# Editing a minibinder against aspartate 1-decarboxylase

The target is bacterial aspartate 1-decarboxylase.

Target sequence: MLREMCKSKIHGATVTETNLEYNGSITIDKSLLTAVDILHYERVQVLNINNGTRVETYVIEGEQDSGIICLNGAAARWAQPGDRVIIIAYCLINNKDAIGWKPKIILVDAKNKLIKNLPT

Starting binder: GKKEAIEAIKDYMEYLIDNPNDPDFFKDFAKVYEALIELIAELADDGDDDLEEEALEILMEQDYRFERVVDKKNQ

Folding the sequences together gives this model.
């Protein structure tokens, strides 16, 4: 039996840009992706604290240490620069490996720099 | 002091979660969420581990409750 588990979570990210003219995606600073084990093209959910929306999209790797969080295409309709978001990735793992599973969770500041790895 | 700030933030977040149909719910929750993150960053810089841990527990608990509120509203 496989279980879908929270794998990665970025708390408190700030949307820096939106771009309606590209394919639906979210561009995320590579340093954050590395910190929580999210890959280019990986599926994520984006929960917007400012408006309560939850959208699914895929990740585009952004410039390392840039602080970029850019929602592209249809995803940009649900956000504006300055909004705070939670970015979540999930994985499918065997039930035996799910017991004691620990997701990688980080908290970031308003410039999207790592404050802390959160305990799990 | 900072202990009182943590308690005020916790109380206000709990109030908002208990009143999710308030027309200012998202606006006010976003503001207090930002305030909590700023306080955690200050506590980490100051090396106040006990208060930092308390603030982090509040963040994680209230994040969970906020997500349930959002999911319920989207049903």
């Amino acid at each position: 039996m496989l279980r879908e588990m929270c794998k990665s979570k970025i708390h408190g990210a700030t949307v820096t840009e939106t771009n309606l003219e590209y394919n639906g995606s979210i561009t995320i600073d590579k340093s954050l992706l590395t910190a929580v084990d999210i890959l280019h093209y990986e599926r994520v959910q984006v929960l917007n604290i400012n408006n309560g929306t939850r959208v699914e999209t895929y990740v585009i790797e952004g410039e390392q240490d840039s602080g970029i969080i850019c929602l592209n295409g249809a995803a940009a309709r649900w956000a504006q620069p300055g909004d705070r978001v939670i970015i979540i990735a999930y994985c499918l793992i065997n039930n035996k490996d799910a017991i004691g599973w620990k997701p990688k969770i980080i908290l970031v500041d308003a410039k999207n720099k790592l404050i802390k790895n959160l305990p799990t | 002091g900072k202990k009182e700030a943590i308690e005020a933030i916790k109380d206000y977040m709990e109030y908002l979660i208990d009143n999710p149909n308030d027309p200012d719910f998202f606006k006010d929750f976003a503001k207090v969420y930002e305030a909590l993150i700023e306080l955690i960053a200050e506590l980490a810089d100051d090396g106040d581990d006990d208060l930092e841990e308390e603030a982090l527990e509040i963040l994680m608990e209230q994040d969970y409750r906020f997500e349930r509120v959002v999911d319920k509203k989207n049903q």

All structures and binding outcomes described here come from a predictive model, and none has been measured.

## Helices 2 and 3 near the target's asparagine loop

What happens when binder Phe26 is changed to Asn? Predicted binding is reduced relative to the starting design, which serves as the reference until a variant outperforms it. From helix 2, Phe26 lies against target Asn50, Asn51 and Gly52, where a loop runs into a strand. Asn26 still meets both asparagines but loses Gly52, suggesting that a broad ring covers this turn better than a short amide.

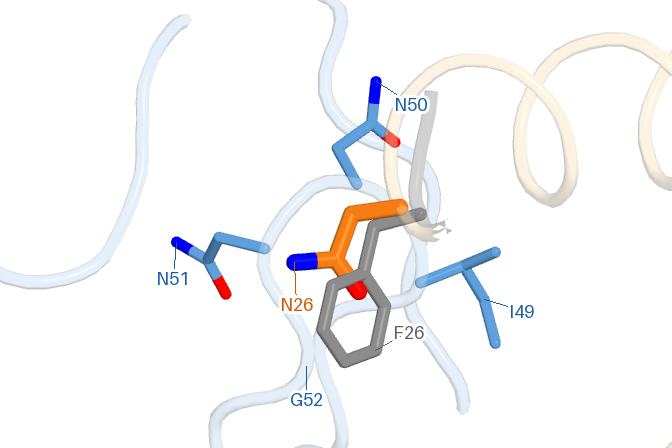
Binder Phe26 to Asn beside target Ile49, Asn50, Asn51 and Gly52, with the old side chain gray, the new one orange and target residues blue. The close-ups each come from a single predicted structure, whose polar contacts are dashed; the text follows the consensus of the predictions, so the two can differ.

Does Arg68 to Gln, on binder helix 3, make a difference? Predicted binding is essentially unchanged, and the edit is not kept. Neither side chain makes a lasting contact with the target, which probably explains why removing the charge matters so little.

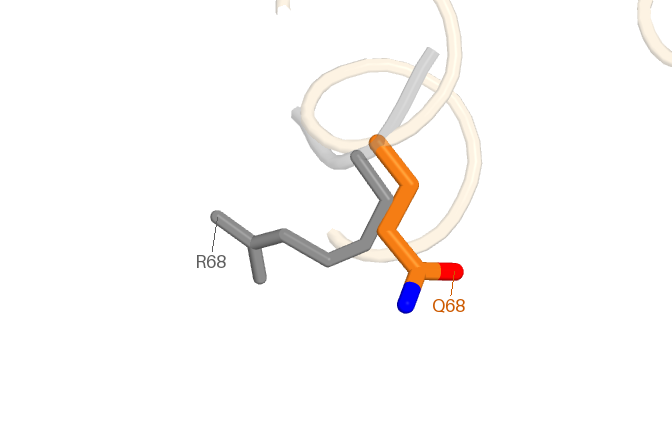
Binder Arg68 to Gln, with no target residue near enough to draw.

How does the binder fare with Tyr33 to Asn and Val70 to Asn? The calculation disfavors this variant. Tyr33, on helix 2, hydrogen bonds to target His11 and the Gly12 backbone while resting against Gly12 and Ile49; the shorter Asn33 only grazes Ile49. On helix 3, Asn70 gains a hydrogen bond to the target Gly52 backbone but gives up valine's contact with Leu47. Losing the tyrosine looks costly, although the two effects cannot be separated.

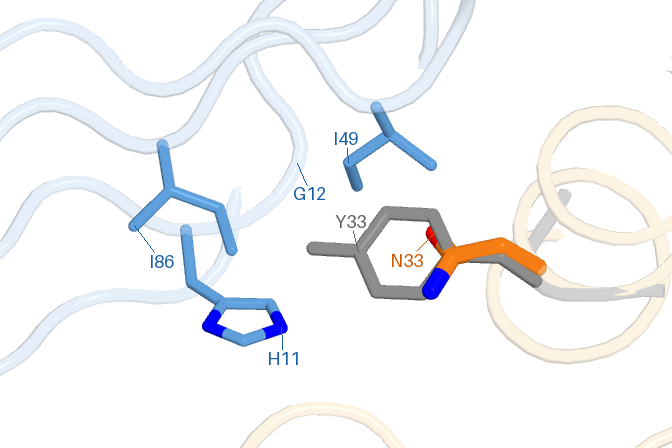
Binder Tyr33 to Asn beside target His11, Gly12, Ile49 and Ile86.

## The acids of helix 3 and nearby aromatic residues

What follows from Glu52 to Ser together with Glu67 to Thr? These helix 3 edits are predicted to weaken binding. The neutral replacements give up salt bridges from Glu52 to target Lys116 and from Glu67 to target Lys9 and Arg54. Thr67 still touches target Leu47, but binder Phe66 and Val70 no longer do. Binder Glu53 takes over the bridge to Lys116 and Met60 reaches target His11, apparently without making up the loss.

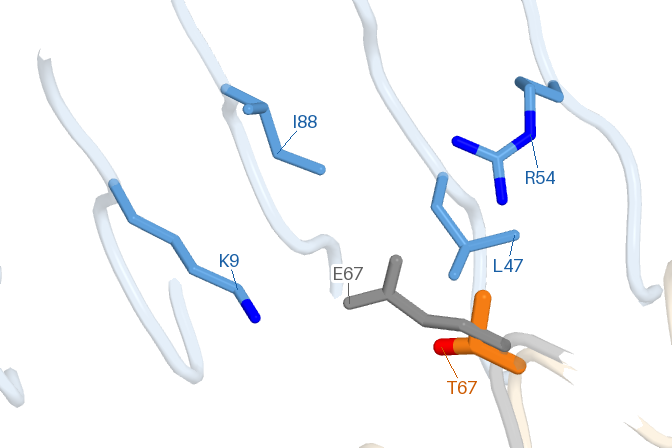
Binder Glu67 to Thr near target Lys9, Leu47, Arg54 and Ile88.

What about Tyr33 to Phe with Phe66 to Ala? Predicted binding is greatly reduced, and the model cannot place the binder reliably. Phe33 lacks the hydroxyl that lets tyrosine hydrogen bond to target His11 and Gly12. Ala66, on helix 3, lacks the ring that covers target Leu47 and Ile49. Either loss, or both, could be responsible.

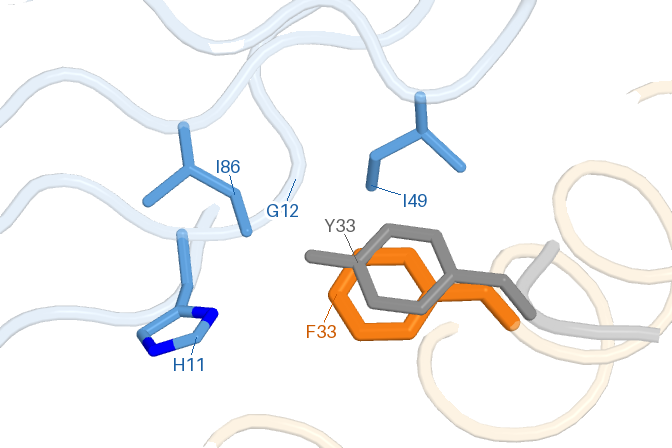
Binder Tyr33 to Phe beside target His11, Gly12, Ile49 and Ile86.

How do Glu52 to Ala and Glu67 to Asp compare with the reference? Predicted binding is about unchanged, so neither is kept. Ala52 trades target Lys116 for Pro119, while Asp67 loses target Lys9 but retains Leu47 and the Arg54 salt bridge. Other packing shifts too: binder Tyr33 gains target Ile86, and binder Ile37 loses target Leu107. Set beside the Ser52 and Thr67 variant, this suggests that an acid at 67 matters more than one at 52.

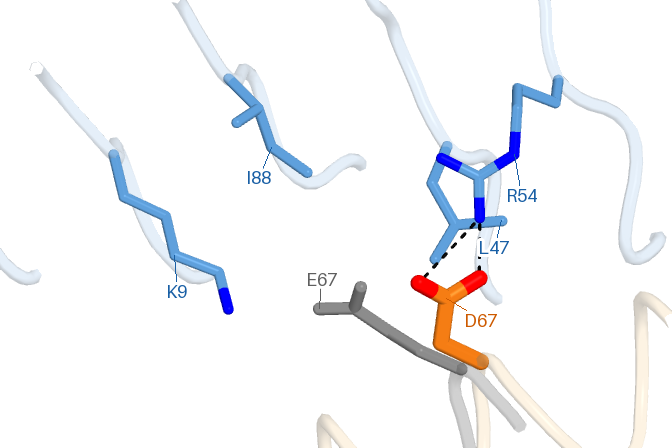
Binder Glu67 to Asp near target Lys9, Leu47, Arg54 and Ile88.

## The middle of helix 2 and its surroundings

What is the effect of Ala30 to Leu plus Glu34 to Trp? The pair is strongly disfavored by the calculation. In the reference, Ala30 sits against target Asn50 and Glu34 against target Arg84. Both replacements are larger and more hydrophobic, and Trp34 removes a negative charge beside the arginine. Crowding is plausible, but no dependable bound structure emerges to confirm it.

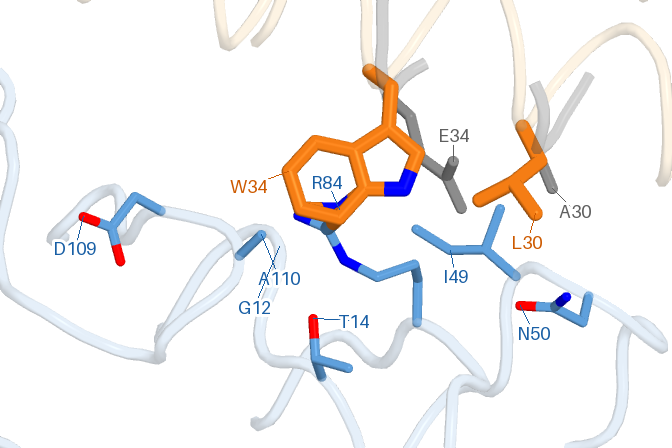
Binder Ala30 to Leu and Glu34 to Trp among target residues including Ile49, Asn50 and Arg84.

And Ala30 to Tyr alone? This edit is predicted to weaken binding severely. Alanine's contact with target Asn50 gives way to a complex whose arrangement is uncertain. Here position 30 is solely responsible, and a reasonable inference is that helix 2 passes too close to the target loop to admit a bulky side chain.

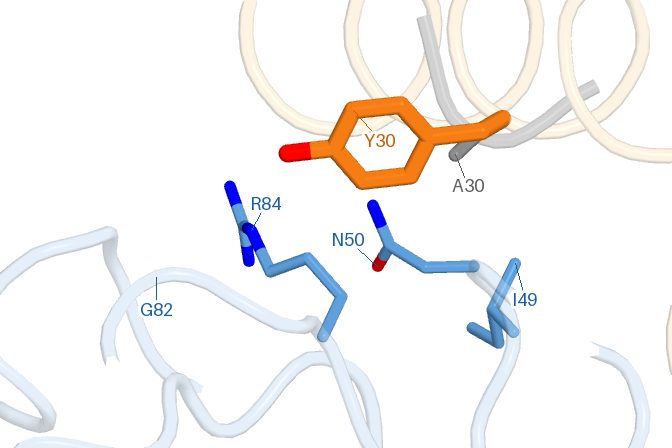
Binder Ala30 to Tyr near target Ile49, Asn50, Gly82 and Arg84.

Where do Tyr33 to Ser and Phe66 to Ile leave the design? Predicted binding is reduced, with no trustworthy placement of the binder. Serine has a hydroxyl but is probably too short to reach target His11 and Gly12 as tyrosine does. Isoleucine is hydrophobic, yet its branched shape may cover target Leu47 and Ile49 less well than a flat ring.

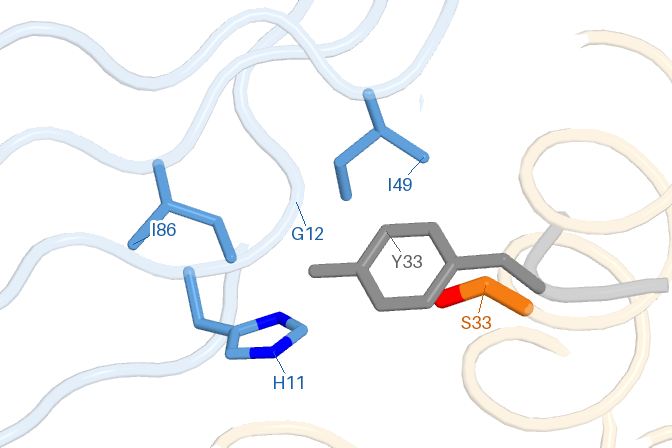
Binder Tyr33 to Ser beside target His11, Gly12, Ile49 and Ile86.

What if Phe26 to Asn is combined with Asp63 to His? The calculation disfavors the combination. Asn26 again loses target Gly52, though it now hydrogen bonds to the target Ile49 backbone. On helix 3, His63 lies against target His11 and Ile86 but forfeits aspartate's salt bridge to Lys9 and hydrogen bond to His11. Because Asn26 is disfavored alone, the histidine's contribution remains unclear.

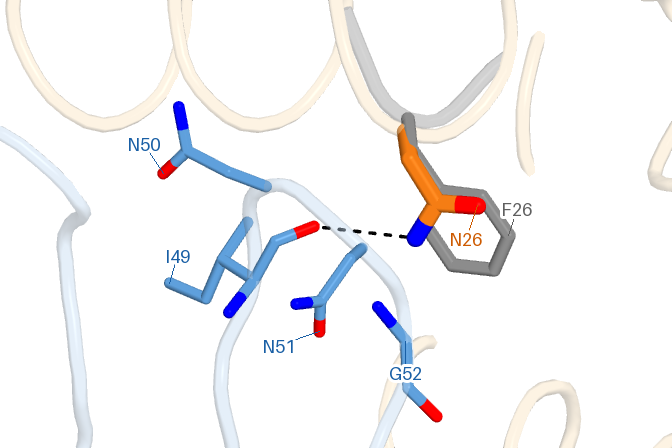
Binder Phe26 to Asn beside target Ile49, Asn50, Asn51 and Gly52.

How does Tyr33 to Arg behave as a single edit? Predicted binding is sharply reduced, and the model settles on no convincing complex. Arginine is long and can donate hydrogen bonds, but it replaces a rigid ring on target Gly12 and Ile49 with a flexible, charged chain. Its positive charge may also be unwelcome near target Arg84.

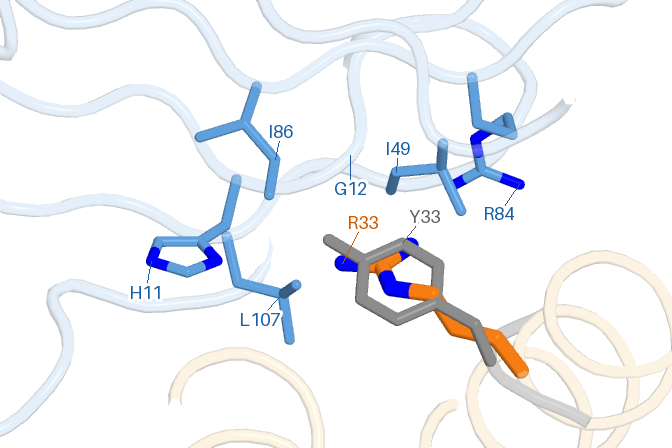
Binder Tyr33 to Arg among target residues including His11, Gly12, Ile49 and Arg84.

What comes of Phe26 to Asp with Glu67 to Ile? Together they are predicted to weaken binding, so the starting design remains the reference. Asp26, like asparagine, touches target Asn50 and Asn51 but misses Gly52. Ile67 keeps contact with target Leu47 but cannot form salt bridges to Lys9 or Arg54. The result fits a preference for a ring at 26 and an acid at 67 without isolating either.

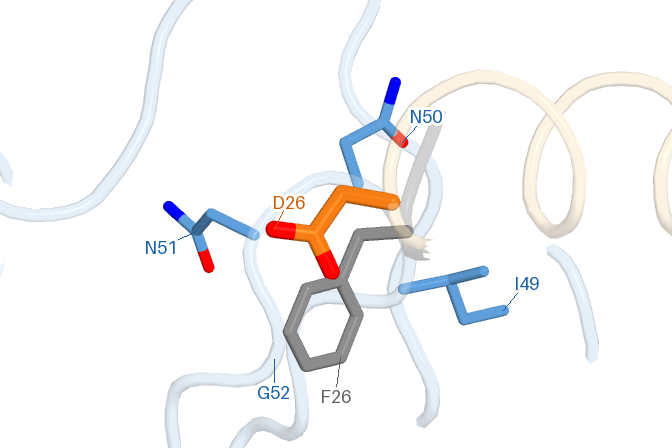
Binder Phe26 to Asp beside target Ile49, Asn50, Asn51 and Gly52.

## The face of the target's strands

What do Pro20 to Ser and Val70 to Ala do together? Predicted binding is improved, and both edits pass into a new reference. Position 20 lies in a binder loop and makes no steady target contact with either side chain. Ala70 lets go of target Leu47 but stays on Gly52. Meanwhile, binder Asn74 gains a hydrogen bond to the Gly52 backbone, and Tyr33 reaches target Arg84. A smaller residue at 70 may let helix 3 settle closer, though the loop edit could also contribute.

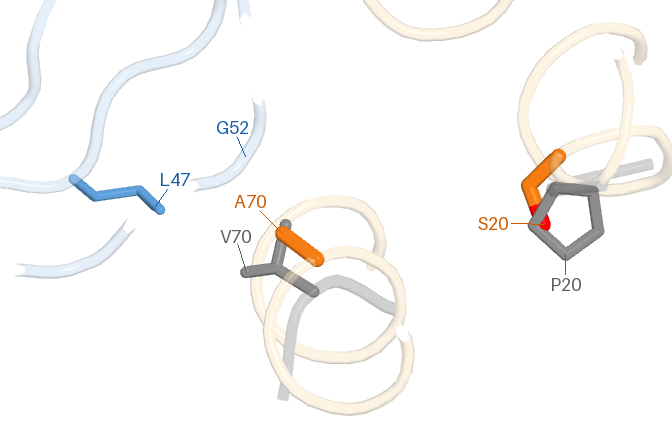
Binder Val70 to Ala and Pro20 to Ser, with target Leu47 and Gly52.

Does Ile40 to Leu, on binder helix 2, matter? The calculation disfavors it, and it is dropped. Both isomers rest on target Leu107, and binder Asn74 even gains a hydrogen bond to the target Asn51 backbone. The contacts do not explain this result.

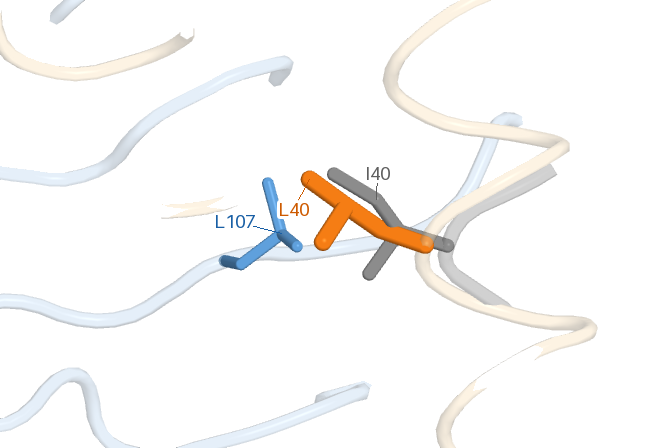
Binder Ile40 to Leu beside target Leu107.

What happens with Asp63 to Glu? This edit is predicted to strengthen binding greatly and joins the reference. In the preceding reference, Asp63 forms a salt bridge with target Lys9 and touches His11 without hydrogen bonding to it. Glu63 lacks that bridge in this model, but hydrogen bonds to His11 and lies against both His11 and target Ile86. Binder Met60 also meets His11. The extra methylene probably gives the acid a better reach while adding nonpolar contact.

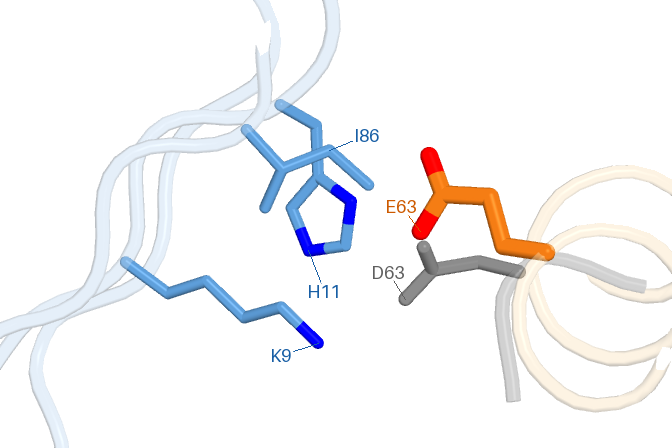
Binder Asp63 to Glu near target Lys9, His11 and Ile86.

How does the design respond to Phe66 to Trp? The variant is favored by the calculation and becomes the reference. Just before this edit, Phe66 touches target Ile49 and Gly52; Trp66 keeps both and extends over Leu47 and Asn48. The wider ring appears to cover this largely nonpolar patch more fully, outweighing the loss of the salt bridge between binder Glu67 and target Lys9.

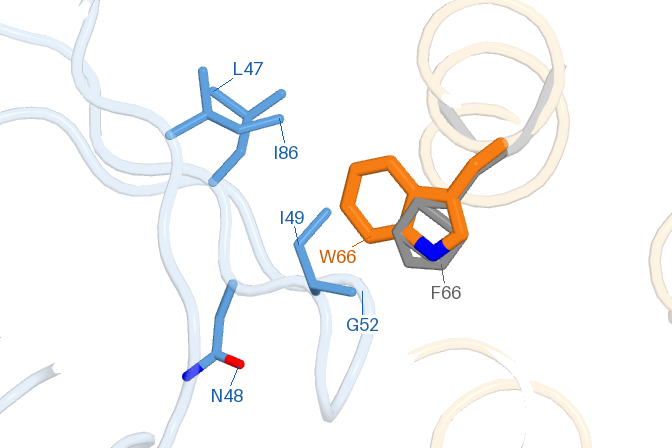
Binder Phe66 to Trp beside target Leu47, Asn48, Ile49, Gly52 and Ile86.

## The target's loop and outlying charges

What results from Phe26 to Gly with Glu52 to Val? Predicted binding is greatly reduced, and the reference stands. Gly26 only brushes target Ile49 and Asn50, whereas the ring covers Asn51 and Gly52. Val52 exchanges the salt bridge to target Lys116 for contact with Pro119. Binder Ala30 also loses target Ile49, and Tyr33 loses target Arg84. Glycine may both uncover the loop and loosen helix 2, but valine's share is unknown.

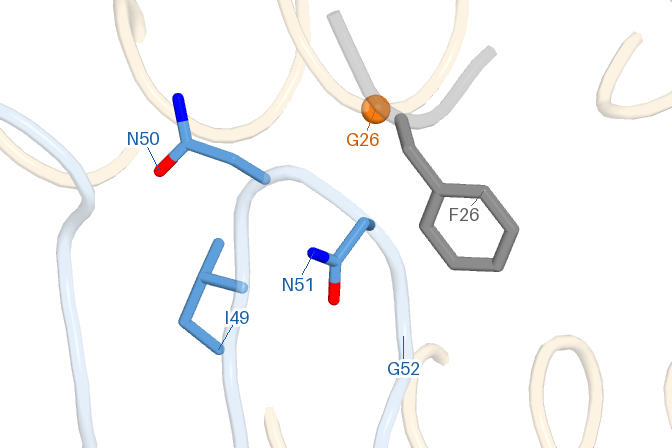
Binder Phe26 to Gly beside target Ile49, Asn50, Asn51 and Gly52.

What about Glu34 to Ser with Trp66 to His? Predicted binding is roughly unchanged, and neither edit is carried forward. Ser34 replaces the salt bridge to target Arg84 with a hydrogen bond. His66 loses target Leu47, Asn48 and Gly52, but stays on Ile49 and hydrogen bonds to its backbone. The new polar contacts may offset the lost packing, or one edit may mask the other.

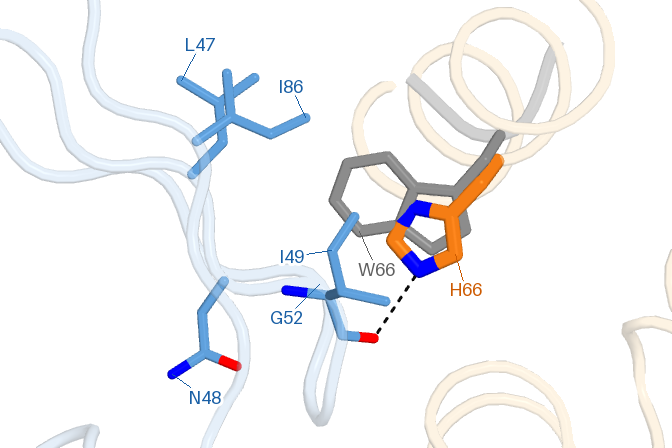
Binder Trp66 to His beside target Leu47, Asn48, Ile49, Gly52 and Ile86.

## The whole interface

The best design carries Pro20 to Ser, Asp63 to Glu, Phe66 to Trp and Val70 to Ala. Its predicted binding is greatly improved over the start, and its interface is modelled with confidence.

Final binder: GKKEAIEAIKDYMEYLIDNSNDPDFFKDFAKVYEALIELIAELADDGDDDLEEEALEILMEQEYRWERVADKKNQ

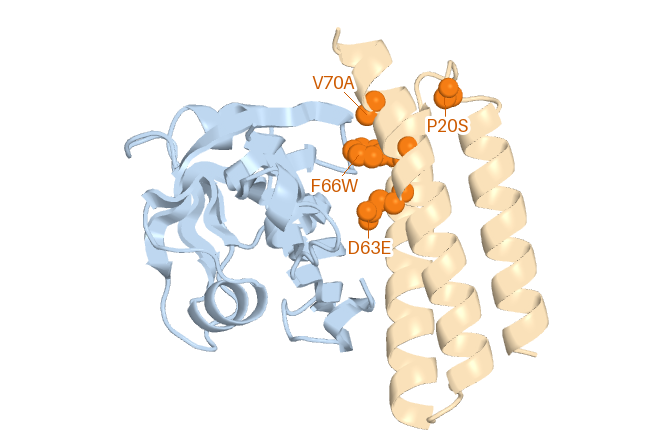
The final complex, with the target pale blue, the binder pale orange and side chains that differ from the start as orange spheres.

The predictions favor aromatic side chains around the target's stretch from Leu47 to Gly52. Binder Phe26 covers the turn, Trp66 spreads over the adjoining strands, and Tyr33 rests on target Ile49 while hydrogen bonding to the Gly12 backbone. His66 is tolerated alongside Ser34. Small residues suit the neighbouring positions: alanine at 30 and, on the evidence of a paired edit, at 70.

They also favor acids facing the target's basic residues. Glutamate at 63 gives the clearest gain, and in the final model it engages target His11 and Ile86 and bridges to Lys9. Binder Glu67 and Asp71 pair with target Arg54, while the acids at 34 and 52 appear more replaceable. Hydrophobic Ile37, Ile40 and Leu59 of the binder gather on target Leu107, with isoleucine preferred to leucine at 40.

The calculations argue against replacing Tyr33, adding bulk at 30 or shrinking Phe26 and, less directly, against neutralizing position 67.